User: My target is ribonuclease P protein component 4 from an unclassified Candidatus Micrarchaeota archaeon, possibly just one domain of it.

Target sequence: MQKRRDSKITIVVRERVEILLSEAHKIAKSNLVRAKRYIKLARRLAEKYRVRFTRVQKMHFCKKCNTPFVPGHNVKIGFDLRAHQIIYECKNCRAVIKFPYKKRKLHKQ

Starting nanobody: DVQLQASGGGSVQAGGSLRLSCVASQNLGAINPMGWYRQVPGSQRERVALIVGDGKAYAGSVEGRFTISRDNAKNSIYLQMNNLKPEDSAVYYCRAETFRPYWGQGTQVTVSS

Structure prediction before any mutation:
Amino acid sequence: MQKRRDSKITIVVRERVEILLSEAHKIAKSNLVRAKRYIKLARRLAEKYRVRFTRVQKMHFCKKCNTPFVPGHNVKIGFDLRAHQIIYECKNCRAVIKFPYKKRKLHKQ
Amino acid sequence: DVQLQASGGGSVQAGGSLRLSCVASQNLGAINPMGWYRQVPGSQRERVALIVGDGKAYAGSVEGRFTISRDNAKNSIYLQMNNLKPEDSAVYYCRAETFRPYWGQGTQVTVSS
């Protein structure tokens, strides 16, 4: 696999993706239609330029319906302690999304 | 950027209680994972408690003794530590994970026998 460096375009795309995610979260309760459009745009932009979302960025929206997650409003969050997962259930489309967490992070920091 | 201010550490006798506070400089929202970590000299930092939305998880060594909570109006999380033991002595750090991880400055907890 060829080692690659970020281009100026990739850096700009990452910045724009971050702005779109942030703006979507700000209006998720007041204008869901526009909030979903921002998420959809961020995902299209990232796909076009092959920019990966971070784990934390993925936690901010439903990958199935583009709803920006707002706890207590449109997502149910819990833990599956046996499986070591955080469980997000989107109340808009009922998708269940799982994010692993490590039982203990003894070697990072 | 986000700044986290941890406070509430101190010295107590075994069996005592302390309440740690962590205040964020801006509203982080409950969707973002937040938690408390601790570091004992000579060891790596370990997760003590995690909160995401209304979900909570604890390290086995503190379960039943420590309680994590969140006050979104004050941009704060807390760690109520009861029945403290000498092995709980450590520097405690709060952490928020938004688009990137943010760490507070540590607060020392010292538990005497």

What is the site like?

Reply: It spans a helix carrying the target's Arg55, Val56, Met59 and His60, strands bearing Ile77, Phe79, Ile86 and Tyr88, and loops including Phe69, Pro71, Leu81 and Tyr101 through His107. Numbering is sequential along each chain, without a special antibody scheme. All structures and binding outcomes here are predictions from a modeled interface, not measurements. Each step changes the template, the best nanobody so far.

User: Is predicted binding tighter or looser after Asp54→Trp in CDR2?

Reply: Looser. Neither version docks convincingly, so no contact explains it.

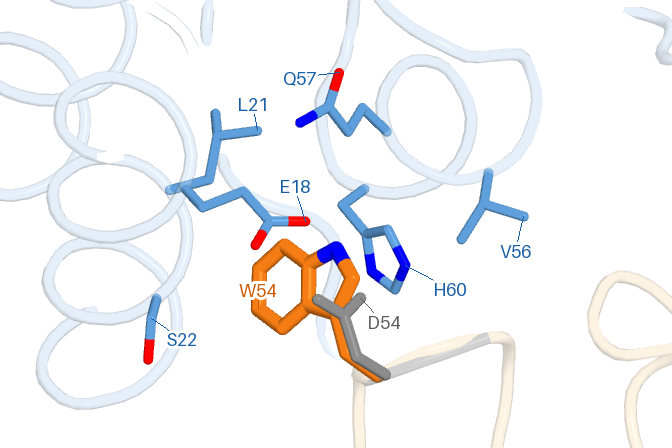
Asp54→Trp near the target's Val56, Gln57 and His60, with the old binder overlaid on the new pose, the old side chain gray, the new one orange and target residues blue. The close-ups each come from a single predicted structure, whose polar contacts are dashed; the discussion ignores those that don't recur across predictions.

User: True or false: Gly53→Val with Lys56→His, both in CDR2, is predicted to bind less tightly than the template.

Reply: True. The placement stays uncertain, and neither change can be singled out.

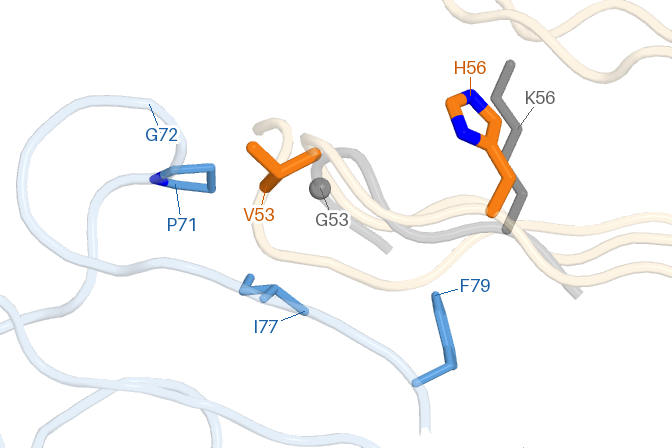
Gly53→Val and Lys56→His with the target's Pro71, Ile77 and Phe79.

User: Does Pro33→Gly in CDR1 make a stronger predicted partner?

Reply: No, a weaker one. Glycine generally makes a loop more flexible, but without a dependable pose the cause is unknown.

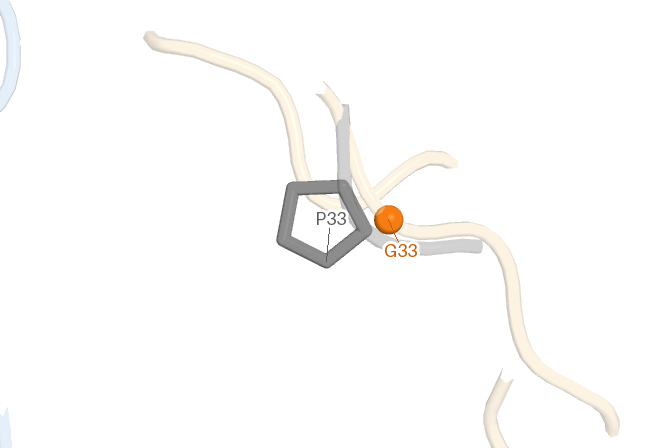
Pro33→Gly, old binder overlaid on the new pose, with no target residue near enough to draw.

User: Does Gly53→Leu push predicted affinity up or down?

Reply: Down. The added hydrophobic bulk does not settle the nanobody onto a site.

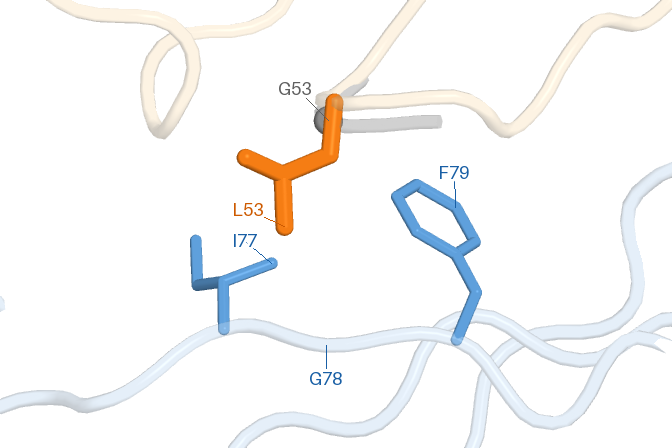
Gly53→Leu by the target's Ile77, Gly78 and Phe79, old binder overlaid on the new pose.

User: Rate Gly53→Ile with Asp54→Leu: helps, hurts or neutral?

Reply: It hurts predicted binding. CDR2 becomes greasier, yet there are still no trustworthy contacts to interpret.

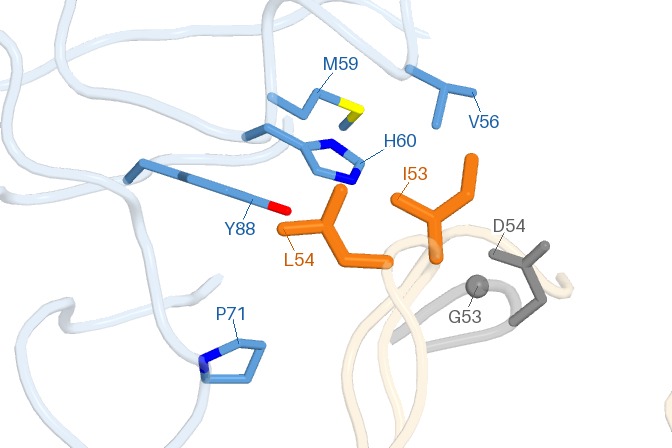
Gly53→Ile and Asp54→Leu near the target's Met59, His60 and Tyr88, old binder overlaid on the new pose.

User: Tighter or looser after Val52→Phe with Gly53→Asp in CDR2?

Reply: Looser, by prediction, and the docking remains unresolved. Every replacement of Gly53 has lost ground, perhaps because the loop needs glycine's backbone freedom, though only leucine is tested alone. The starting sequence is still the template.

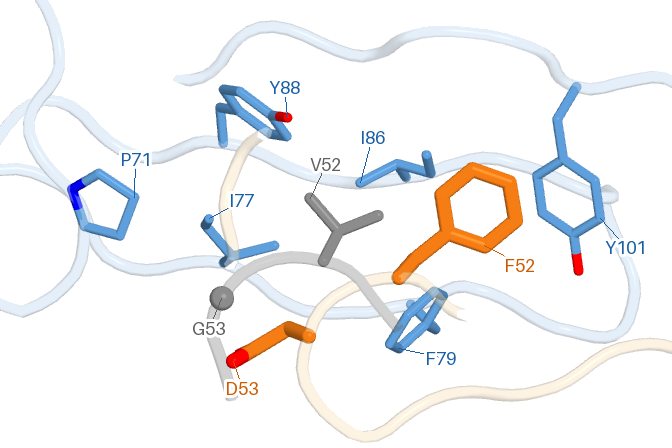
Val52→Phe and Gly53→Asp with the target's Ile77, Phe79, Ile86 and Tyr88.

User: True or false: Gly29→Asp in CDR1 is predicted to bind less tightly than the template.

Reply: False; it is predicted to bind more tightly. A credible pose now emerges, with Asp29 against the target's His60. A carboxylate suits a histidine, which can donate a hydrogen bond, so this pairing may help locate the loop. Asp29 is carried forward.

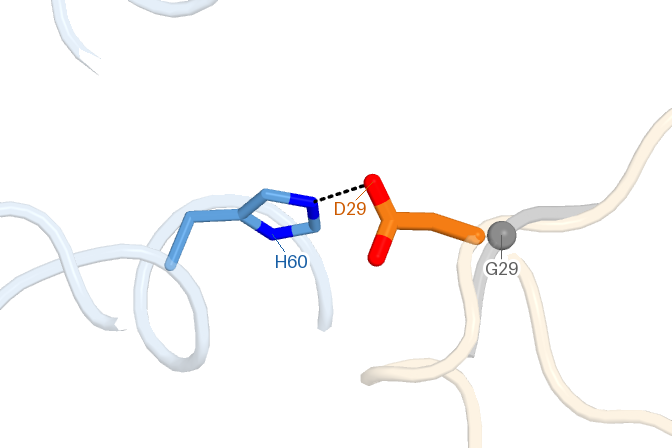
Gly29→Asp beside the target's His60, old binder overlaid on the new pose.

User: Does Ala57→Leu in CDR2 give the target a stronger partner?

Reply: Yes, the prediction is stronger. Of the target's residues, alanine touches only Phe79, while leucine also reaches Leu81 and Tyr101, probably burying more of this hydrophobic patch. The nanobody's framework Arg47 also gains a hydrogen bond to the backbone of the target's Lys102. Leu57 joins the template.

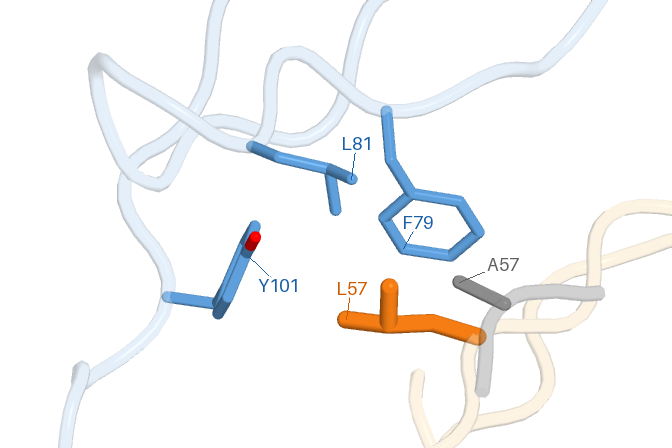
Ala57→Leu with the target's Phe79, Leu81 and Tyr101.

User: Does Ile31→His in CDR1 move affinity up or down?

Reply: Up, as modeled. Isoleucine rests against the target's His60, Phe69, Pro71, Ile77 and Tyr88, with its own backbone hydrogen-bonded to Tyr88. Histidine gives up Ile77, adds Met59, and hydrogen-bonds to Tyr88 and the backbones of Met59 and Phe69. Its ring likely suits this pocket by both filling space and satisfying polar groups.

Elsewhere, the nanobody's Gln44 meets the target's His107 and its Val52 meets Tyr88, while its Pro33 leaves Met59 and Ile86. His31 stays.

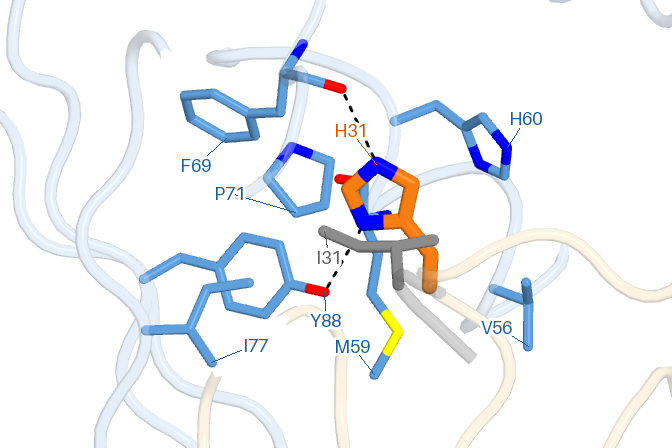
Ile31→His among the target's Met59, His60, Phe69, Pro71 and Tyr88.

User: Rate Asp54→Trp on this template: helps, hurts or neutral?

Reply: It hurts predicted binding badly. Aspartate only grazes the target's Pro71, Gly72 and Ile77. Tryptophan lies against Gly72, and the nanobody's Pro33 regains the target's Met59. These contacts don't explain the drop, though a large ring may fit this turn poorly. Asp54 stays.

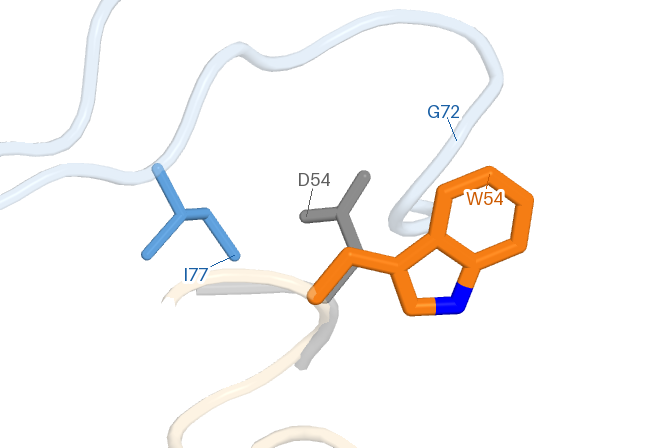
Asp54→Trp near the target's Gly72 and Ile77.

User: Tighter or looser after Asn32→Asp in CDR1?

Reply: Looser, in the model. Asparagine brushes the target's Val56, whereas aspartate presses a charge against that nonpolar side chain. The nanobody's Arg47 also loses its hydrogen bonds to the target's Lys102 and Arg104, and its packing against Arg104. Closer contact here may shift the whole binder, so Asn32 is retained.

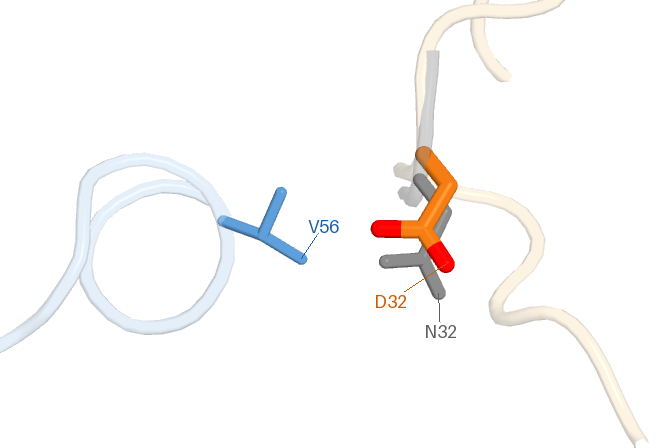
Asn32→Asp beside the target's Val56.

User: True or false: Gly55→Ala in CDR2 with Pro101→Val in CDR3 is predicted to bind less tightly than the template.

Reply: False; predicted binding is tighter. Glycine hardly reaches the target's Ile77 and Phe79, while alanine's methyl group settles against both. The nanobody's residue 101 makes no lasting contact before or after. Its Pro33 picks up the target's Met59, and its Glu97 picks up Val56. The new hydrophobic packing is a plausible cause, but the changes come together, so neither earns sole credit. Both enter the template.

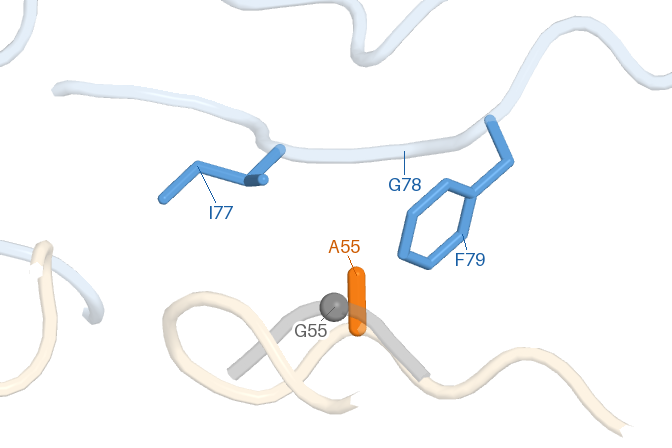
Gly55→Ala with the target's Ile77, Gly78 and Phe79.

User: Does Asn32→Ile with Asp54→Trp make a stronger partner?

Reply: No, a far weaker one is predicted. Ile32 turns a light touch on the target's Val56 into packing, and Trp54 meets Pro71 and Gly72 where aspartate has no stable contact. The nanobody's Gln44 gains a hydrogen bond to the target's His107, but its Glu97 loses Val56. Added contacts need not mean a better fit, and the pair is dropped.

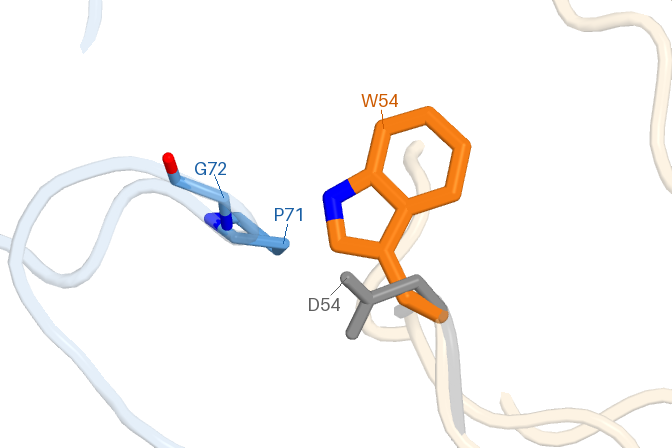
Asp54→Trp by the target's Pro71 and Gly72.

User: Does Asn32→Ile alone push affinity up or down?

Reply: Predicted affinity goes down, though less than with the pair, suggesting that Trp54 adds to that loss. Isoleucine again leans on the target's Val56, and the nanobody's Glu97 again loses it. Charged and hydrophobic replacements both move closer and both fare worse, so asparagine's light touch may leave the surrounding contacts better placed. It stays.

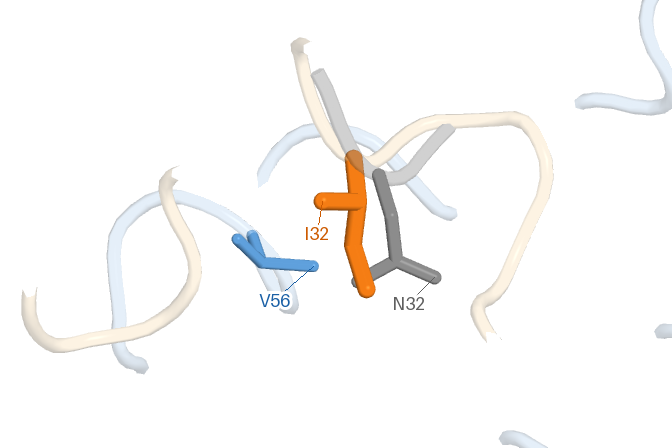
Asn32→Ile beside the target's Val56.

User: Rate Ala55→Asn in CDR2: helps, hurts or neutral?

Reply: It hurts predicted binding severely. Alanine sits against the target's Ile77 and Phe79, but with asparagine the complex has no reliable pose. Since glycine and alanine both allow docking, a larger, polar amide probably fits this hydrophobic spot poorly. Ala55 remains.

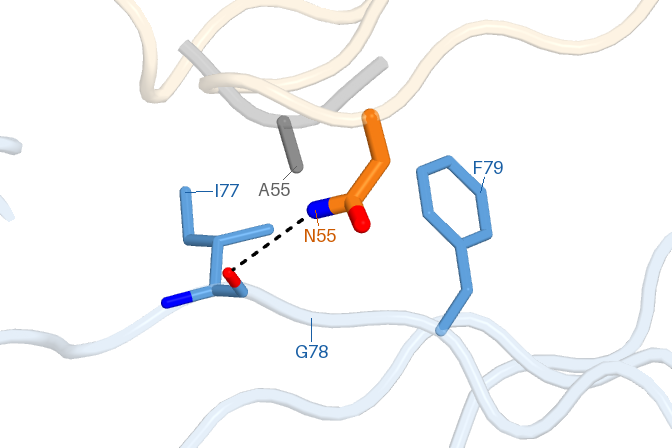
Ala55→Asn near the target's Ile77, Gly78 and Phe79.

User: Tighter or looser after Asp29→Glu in CDR1?

Reply: Neither, really; the predictions are about equal. Asp29 by now hydrogen-bonds to the target's His60, and glutamate does too, so either length seems acceptable. The nanobody's Arg38 also comes near the target's like-charged Arg104, with no evident net cost. The template keeps Asp29.

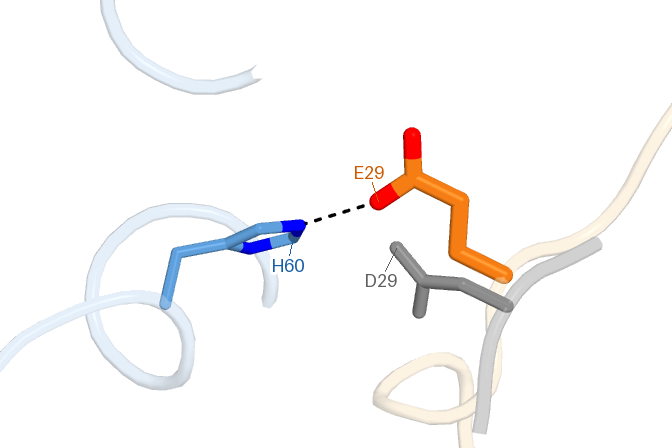
Asp29→Glu beside the target's His60.

User: Which design is best overall?

Reply: The one combining Gly29→Asp, Ile31→His, Gly55→Ala, Ala57→Leu and Pro101→Val. It is predicted to bind far better than the start, with a confidently modeled interface.

Final sequence: DVQLQASGGGSVQAGGSLRLSCVASQNLDAHNPMGWYRQVPGSQRERVALIVGDAKLYAGSVEGRFTISRDNAKNSIYLQMNNLKPEDSAVYYCRAETFRVYWGQGTQVTVSS

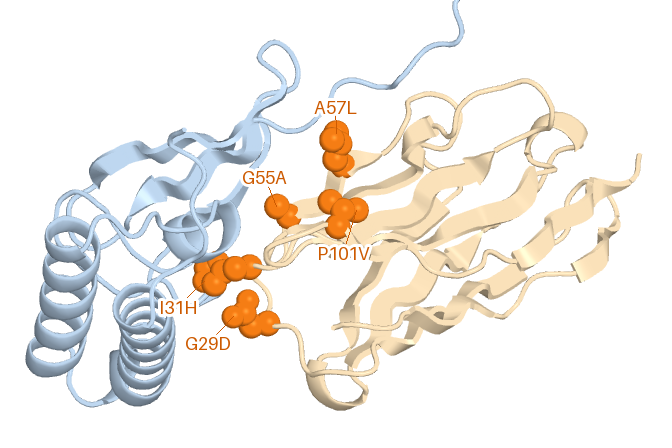
The whole final complex, target pale blue and nanobody pale orange, with side chains that differ from the start as orange spheres.

User: What does this target want from a binder?

Reply: In CDR1, the predictions favor an acidic residue at 29 for the target's His60, and histidine at 31 to pack and hydrogen-bond among Met59, Phe69 and Tyr88. Alongside, the nanobody's Ala30 and Pro33 cover the target's Pro71 and Met59.

In CDR2, they favor nonpolar side chains around the target's Phe79: Leu50, Val52, a small alanine at 55, and leucine at 57 reaching the target's Leu81 and Tyr101. Polar links complete the interface, with the nanobody's Glu97 forming a salt bridge to the target's Arg55, and its Arg47 bonding to the Lys102 backbone.

They disfavor tryptophan at 54, asparagine at 55, and aspartate or isoleucine at 32. Keeping Gly53 and Pro33 also looks prudent, though that evidence comes only from uncertain poses.